The target was a TauD/TfdA-like domain-containing protein from Providencia, represented by this sequence, which may be a single domain: MPTNKSTPYIFLSEEIAVILQEKSYQLALKGGPQEKGNQKLAEDIATELFELFNDNDKKLINDYITGKITHLVFDGFLNTDIDGNPIKLPQENQFPTLEELEADIEVLKLASQEQIILALLNETTFAFDSENEGKIVRIVANFRGGGTQKLASEAPDGSSHSGKAVVPHTEDPYYSSTKVEQGHSPSPSSLILTARWNPLSETTKVAPIEQVLSQLSKEEIVALASENFNFRAAKTASEGKSAGGTHIAILSLSHEGKLTANYNSERFSVDPAASKFIKDTYTKFSQLTAEIEFEEINLQPNRTLVINNPLSFHCRDTVKDNRRVLVRIFGYRKNVDYLLINQDPLIVKG

The starting design was an 89-residue minibinder: GKEEFRELVREVEDDVENEPDGKKAMRKVIRKQRDFLEEYPFDDMDELRRVAQVIEYMFREDADDPNEEQKKLLRDTLEFLRDILRKLN

The predicted pose of the binder on its target:
Amino acid sequence: MPTNKSTPYIFLSEEIAVILQEKSYQLALKGGPQEKGNQKLAEDIATELFELFNDNDKKLINDYITGKITHLVFDGFLNTDIDGNPIKLPQENQFPTLEELEADIEVLKLASQEQIILALLNETTFAFDSENEGKIVRIVANFRGGGTQKLASEAPDGSSHSGKAVVPHTEDPYYSSTKVEQGHSPSPSSLILTARWNPLSETTKVAPIEQVLSQLSKEEIVALASENFNFRAAKTASEGKSAGGTHIAILSLSHEGKLTANYNSERFSVDPAASKFIKDTYTKFSQLTAEIEFEEINLQPNRTLVINNPLSFHCRDTVKDNRRVLVRIFGYRKNVDYLLINQDPLIVKG
Amino acid sequence: GKEEFRELVREVEDDVENEPDGKKAMRKVIRKQRDFLEEYPFDDMDELRRVAQVIEYMFREDADDPNEEQKKLLRDTLEFLRDILRKLN
């Protein structure tokens, strides 16, 4: 029986929260995570900030770095804008476009805050060329419909720009969680999320992959490490860079001795030539992933969730309020090998 | 490549059939896998490399299991090696 442990929380002291806000605005005013040089500045800030955390919080930070913790919440960010005013939710008829959000100083501040936190976790902020067009900052919001509220020009798909439910998954690319595979960089080490607005307190759902793996036999785990699985290409025209793959493994052992996963419950299938045992194992794994209990995290502007991507599944329900906007960036651990496209900001082949 | 891997499979078959101590047999098989991969470090052995790492991980987690459980892991290991052999042609 897996343990029913709560998500670990780091509650920021007022001193840390004030410094984070000030430094995050400094980085945002320079252009945010897409700006050349901001990664180094974020690393310098994180080094100084680490010394201000108490011993228990330092332990949680180190436990995330080593993979003992599969997700972590930082809570207690200041909930004020650049002028010190309370955060305001726009009226629906005046809601910003994607392009306006991408240029918004408050969004860039949240993304810069995330870059500092990833640096605190010893990770480099980066983007794939394929998933978000080389843009580090991903705006997660309903621009394309599929939520419970209708859009005037609704054209729903399964992307994070849609209001449709998102199935349990790890982040693309799915060729490997640990190394360059078939000419693609590995999946991200972390994703990090903060809400710009979340008026109905809609949750992000996270579960350790161990909740599935603990229900499998030894031979079933070995079967998932065999190269008997395929995944289809992403469906939308903008996802043409997110190719499919064949003969990949779902599980790999990391250098640190952890079982890691790459998986998407809508895109994966077992190879038709696989044995009956491997097909039955895949069916069981797929069912368990759909059935496990996910921990629900309410993201708000004062709260950031970091997910250890190869060690966790995440998902969400259908978006209920089109004004929900999350800010997401990716991190790589320092020891990850990837296919470099651009050094600073770090952009890799996905 | 494939002919040498077929010989590895035969050596593992012998361990499965002839070593009554499952723990000892598993240690022999893990060593043979490591020695083979050291001699043949090429990309066409990437599946074996991944599978062998996971098998070794599972053995270390359960090294104190009863002999019958160790022999089950041993037999399953042979089947995974046979599966890899079939995919090599």

The site centred on a target helix bearing Lys218, Glu219, Ile221, Val222 and Ala225, flanked by the Ser226–Asn228 loop and by strands carrying Leu253 and Leu259. Binder helix 3 laid Val54, Ile55, Tyr57 and Met58 across its nonpolar part, while helix 4 ran from target Glu219 to Asn228. Throughout, residues numbered above 89 belong to the target. All structures and outcomes described here were predicted computationally, and none was tested by experiment.

## Mutant 1

The substitution p.Val54Met was predicted to be strongly deleterious relative to the starting design, which served as the first baseline. In helix 3, Val54 had rested against target Val222, Ala225 and Leu259. With methionine, the binder could not be placed reliably, perhaps because the longer side chain did not fit this hydrophobic patch. The baseline was retained.

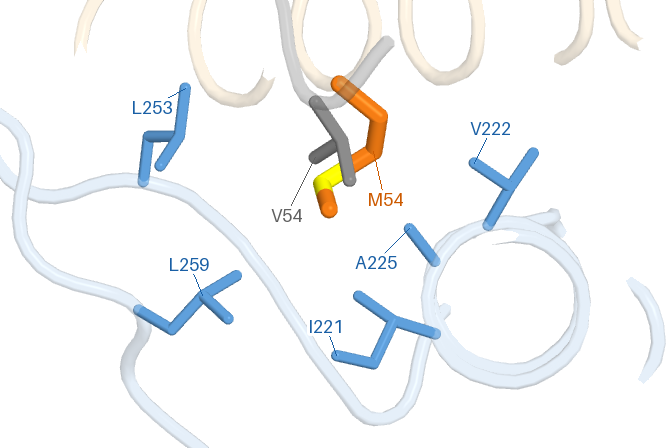
Binder p.Val54Met beside target Val222, Ala225 and Leu259, with the old side chain in gray, the new in orange and target residues in blue. The close-ups each come from a single predicted structure, whose polar contacts are dashed; a bond that most other predictions lack is treated as absent in the text.

## Mutant 2

Combining p.Val54Ile, p.Ile55Val and p.Asp62Gln in helix 3 gave a large predicted loss, and the set was discarded. Ile54 kept the partners of valine and also reached target Ser252, while Val55 still met Val222. Gln62 stayed against Lys218 without the former salt bridge, and binder Val51 lost contact with Ser226. Extra bulk at position 54 may have shifted the helix, but the three effects could not be separated.

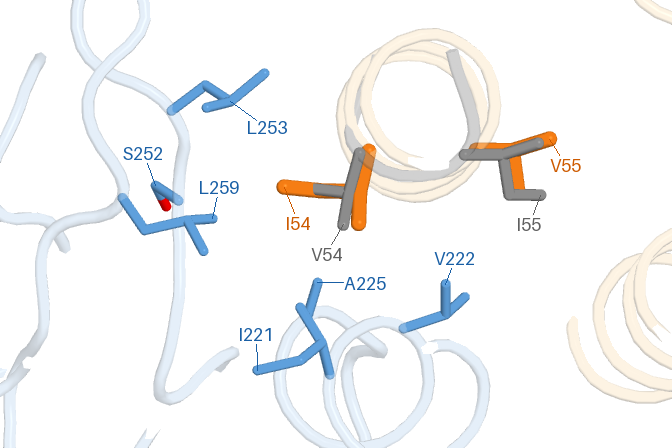
Binder p.Val54Ile and p.Ile55Val with target Val222, Ala225, Ser252 and Leu259.

## Mutant 3

On its own, p.Glu47Asn markedly underperformed in silico and was not kept. Glu47, in helix 3, had lain against target Glu227 and hydrogen-bonded to its backbone, despite their like charges. The mutant yielded no dependable binding mode. The backbone bond plausibly outweighed the repulsion, and the shorter asparagine may have been unable to reproduce it.

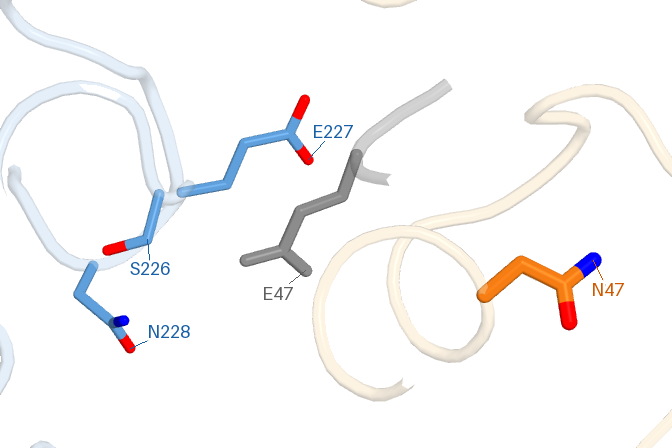
Binder p.Glu47Asn, superimposed on the baseline pose, near target Ser226, Glu227 and Asn228.

## Mutant 4

Together, p.Glu47Ser, p.Arg50Gly and p.Asp62Glu were predicted to destabilize the complex severely, so the baseline stood. In helix 3, Arg50 had formed salt bridges with target Glu181 and Glu227, hydrogen-bonded to Ser252 and touched Ala225 and Ala249. Glycine offers none of this chemistry and tends to weaken helices. The bond from Glu47 to Glu227 and the pairing of Asp62 with Lys218 were also at stake, but the mutant's position was too uncertain to show which mattered.

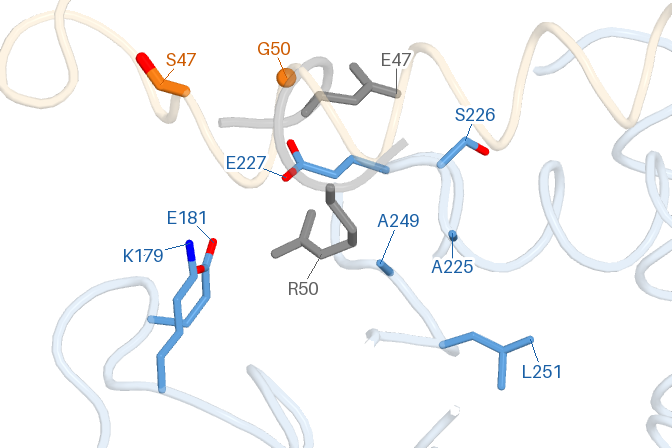
Binder p.Arg50Gly and p.Glu47Ser, superimposed on the baseline pose, with target Lys179, Glu181, Glu227 and Ala249.

## Mutant 5

The modelled interface improved with p.Asp76Ala, which was carried into a new baseline. Asp76, in helix 4, had held its carboxylate close to that of target Glu219. Alanine preserved the contact without the charge, so relief of repulsion was the likely explanation. Elsewhere, binder Val51 gained contact with Ala225 and Arg86 with Ala273, whereas Arg50 lost its contacts with Ala225 and Ala249 and its hydrogen bond to Ser252.

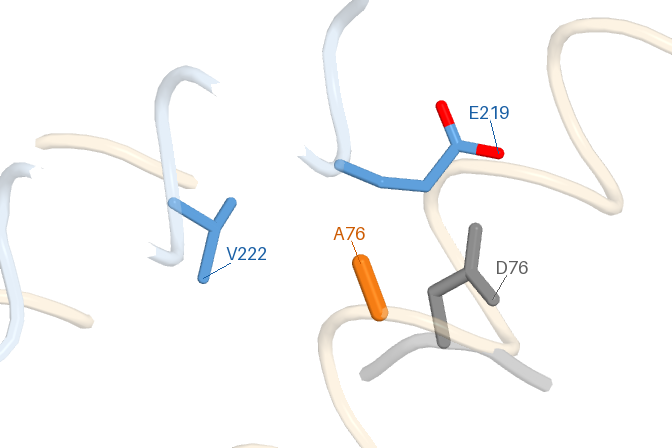
Binder p.Asp76Ala opposite target Glu219 and Val222.

## Mutant 6

The substitution p.Phe42Gly was predicted to be roughly neutral and was not adopted. Neither residue made a persistent contact with the target from this binder loop, which probably explained why removing an entire aromatic ring mattered so little.

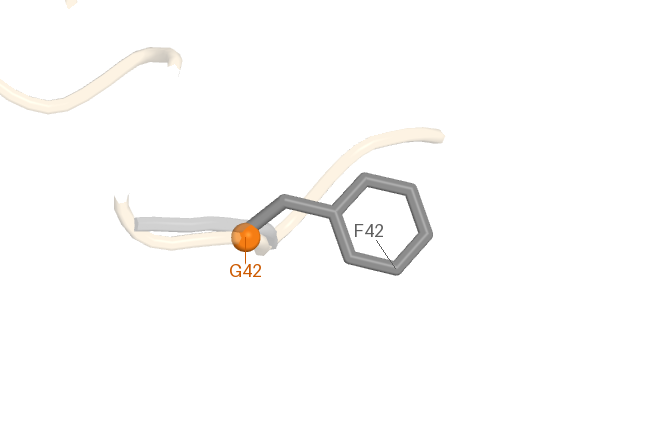
Binder p.Phe42Gly, with no target residue near enough to be drawn.

## Mutant 7

A large predicted loss followed p.Ala76Leu, and alanine was retained. Where Ala76 had touched only target Glu219, leucine also reached Val222 and Phe277. Binder Asp46 gained a salt bridge to Lys179, but Val51 parted from Ala225, Leu73 from Lys218, and Asp83 from its hydrogen-bond partner Asn228. The larger side chain may have displaced helix 4, adding local contacts at the expense of the overall fit.

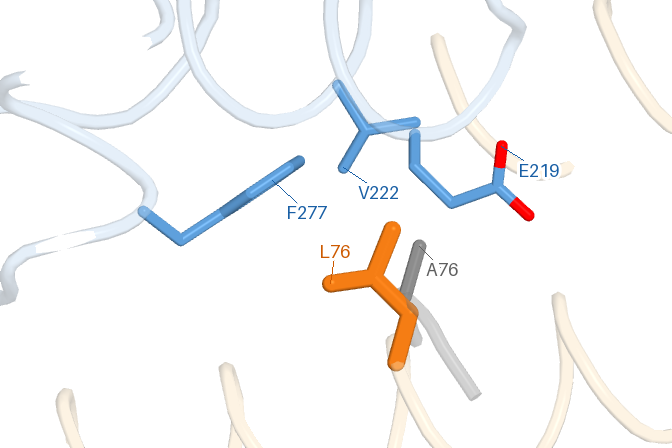
Binder p.Ala76Leu with target Glu219, Val222 and Phe277.

## Mutant 8

The mutant carrying p.Val54Tyr, p.Tyr57Met and p.Glu69Asp underperformed greatly in silico and was set aside. In the baseline, Val54 had met target Ala225 and Leu259, Tyr57 had covered Leu253 and Leu259, and Glu69 in helix 4 had lacked a stable partner. No credible arrangement emerged for the new complex. Crowding by Tyr54 would agree with the methionine result, although it was not isolated here.

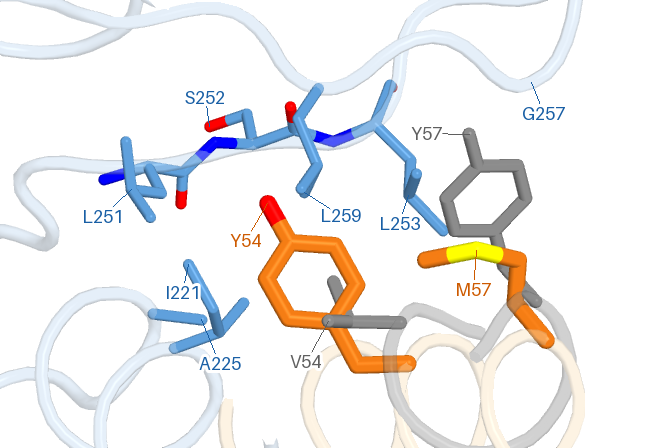
Binder p.Val54Tyr and p.Tyr57Met with target Ala225, Leu253 and Leu259.

## Mutant 9

Introducing p.Asp62Gln, p.Leu73Gln and p.Phe80Trp was predicted to be highly deleterious, leaving the baseline unchanged. Asp62 and Leu73 had both engaged target Lys218, the former through a salt bridge, and Phe80 had leaned on Val222. The mutant could not be positioned with confidence. A polar residue at 73 or a larger ring at 80 could have disturbed the nonpolar face of helix 4, but neither was examined alone.

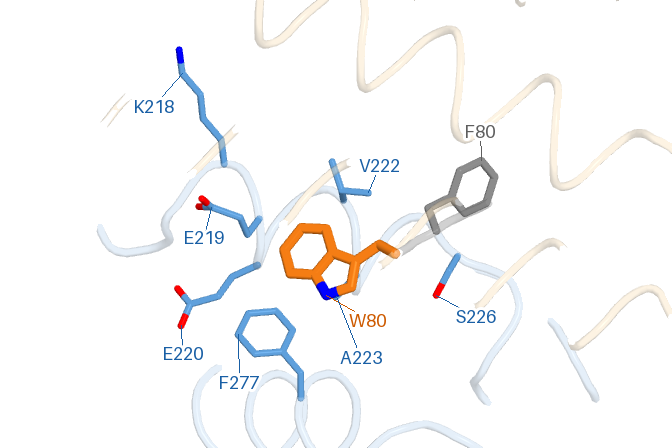
Binder p.Phe80Trp near target Val222, Ala223, Ser226 and Phe277.

## Mutant 10

With p.Asp83Met the modelled interface deteriorated, and aspartate was kept. Asp83, in helix 4, had hydrogen-bonded to target Asn228, whereas methionine only grazed Ser226, Asn228 and Ile278. Binder Arg86 also lost contact with Ala273. New contacts from Arg50 to Ala249 and from Phe80 to Ser226 apparently did not compensate, suggesting that this polar edge of the site preferred a hydrogen-bonding partner.

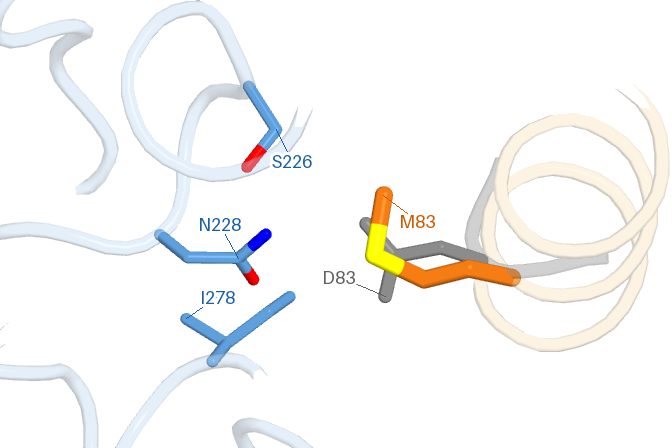
Binder p.Asp83Met with target Ser226, Asn228 and Ile278.

## Mutant 11

The combination of p.Tyr57Leu, p.Met58Glu and p.Ala76Asn was predicted to destabilize the complex and was not carried forward. Each position kept its partners: Leu57 met target Leu253 and Leu259, Glu58 met Lys218 and Ile221, and Asn76 met Glu219. Glu58 added a backbone hydrogen bond with Lys218, while changes elsewhere included loss of the salt bridge from binder Arg50 to Glu181. Placing a charge against nonpolar Ile221, shrinking residue 57 or enlarging residue 76 could each have contributed.

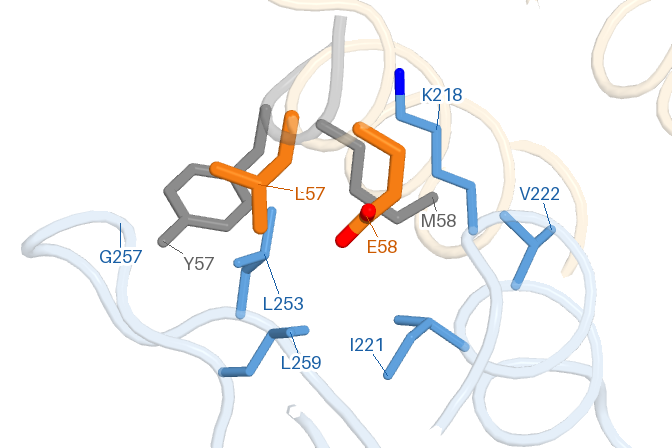
Binder p.Met58Glu and p.Tyr57Leu with target Lys218, Ile221, Leu253 and Leu259.

## Mutant 12

The aromatic substitutions p.Gln53Trp, p.Val54Tyr and p.Leu73Tyr produced a severe predicted loss and were discarded. Gln53, in helix 3, had only brushed target Leu253, while Val54 had contacted Ala225 and Leu259, and Leu73 had contacted Lys218. The mutant's orientation was unresolved, so its contacts could not be read. Bulk at position 54 was again a reasonable but unproven cause.

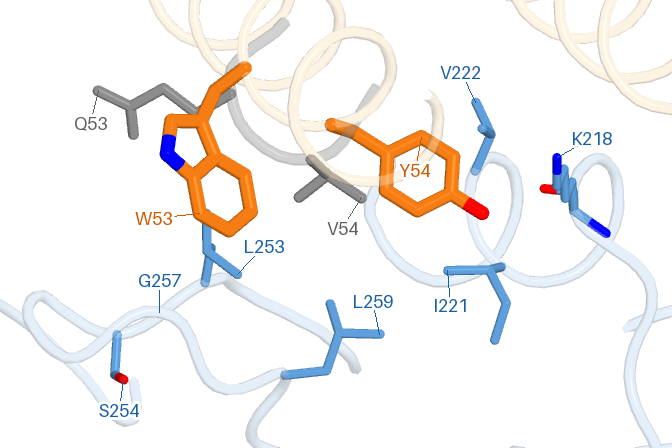
Binder p.Val54Tyr and p.Gln53Trp, superimposed on the baseline pose, with target Ile221, Val222, Leu253 and Leu259.

## Mutant 13

Jointly, p.Val51Ile, p.Asp62Asn and p.Asp64Gly were predicted to be beneficial, and all three entered the baseline. In helix 3, Ile51 extended the contact with target Ala225 to Val222 and Ser226. Asn62 remained against Lys218 without a salt bridge, and loop position 64 had no lasting contact before or after. Binder Asp46 paired with Lys179, and Arg50 regained Ala225 and Ala249. Helix 3 may have been better seated, though no single substitution could be credited.

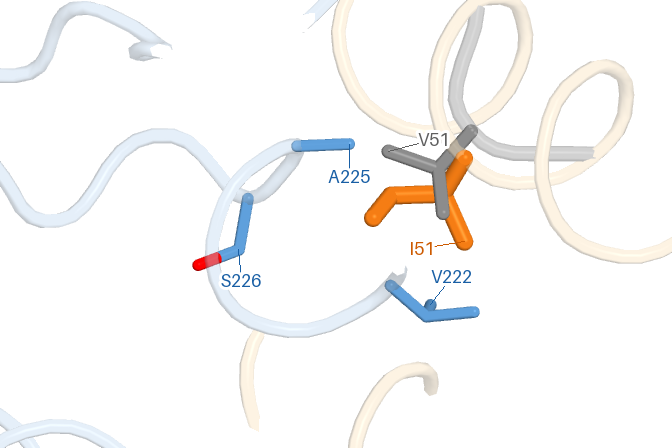
Binder p.Val51Ile with target Val222, Ala225 and Ser226.

## Mutant 14

The mutant bearing p.Phe42Gly, p.Ile51Val and p.Leu73Phe outperformed the baseline in silico and replaced it. In helix 4, Leu73 had touched target Lys218 and made a backbone hydrogen bond with Glu219, whereas Phe73 lay across Lys218, Glu219 and Val222. The restored Val51 kept only Ser226, and position 42 still had no regular partner. Because p.Phe42Gly had been neutral alone and position 51 lost contacts, broader coverage by Phe73 was the most plausible explanation, although it was not isolated.

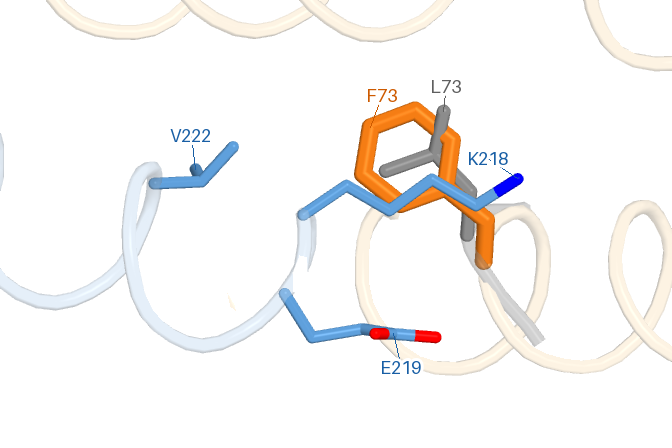
Binder p.Leu73Phe with target Lys218, Glu219 and Val222.

## The resulting interface

Mutant 14 was the best design overall, with the sequence: GKEEFRELVREVEDDVENEPDGKKAMRKVIRKQRDFLEEYPGDDMDELRRVAQVIEYMFRENAGDPNEEQKKFLRATLEFLRDILRKLN

It far outperformed the starting design in silico, and its interface was predicted with confidence. It differed from the start by p.Phe42Gly, p.Asp62Asn, p.Asp64Gly, p.Leu73Phe and p.Asp76Ala.

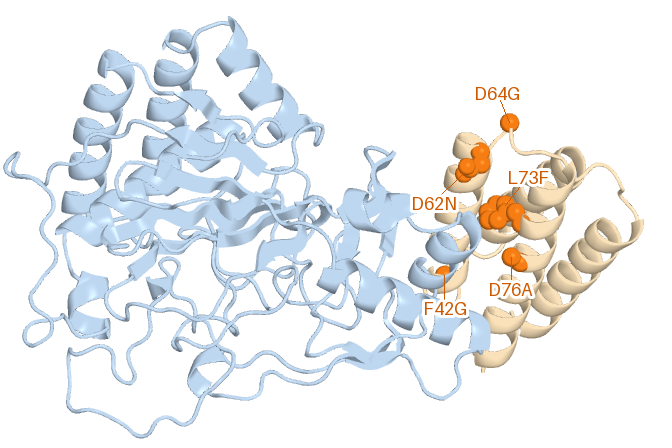
The final complex, with the target in pale blue, the binder in pale orange and side chains differing from the start as orange spheres.

The predictions favored a closely fitted nonpolar face on helix 3, with Val54 against target Ile221, Val222, Ala225 and Leu259, supported by Ile55, Tyr57 and Met58. On helix 4, they favored a small, uncharged alanine at position 76 opposite Glu219, and the best design flanked it with Phe73 and Phe80, both on Val222.

Around this core, the preferred side chains were polar: Glu47 bonded to the backbone of target Glu227, Arg50 paired with Glu181 and Glu227, and Asp83 and Lys87 bonded to Asn228. Asp46 and Asp65 supplied salt bridges to Lys179 and Lys218, respectively, whereas the charge at position 62 and the side chains at loop positions 42 and 64 appeared dispensable.

The predictions disfavored every mutant that enlarged Val54 or replaced Glu47, as well as an acidic or bulky residue at position 76 and methionine in place of Asp83.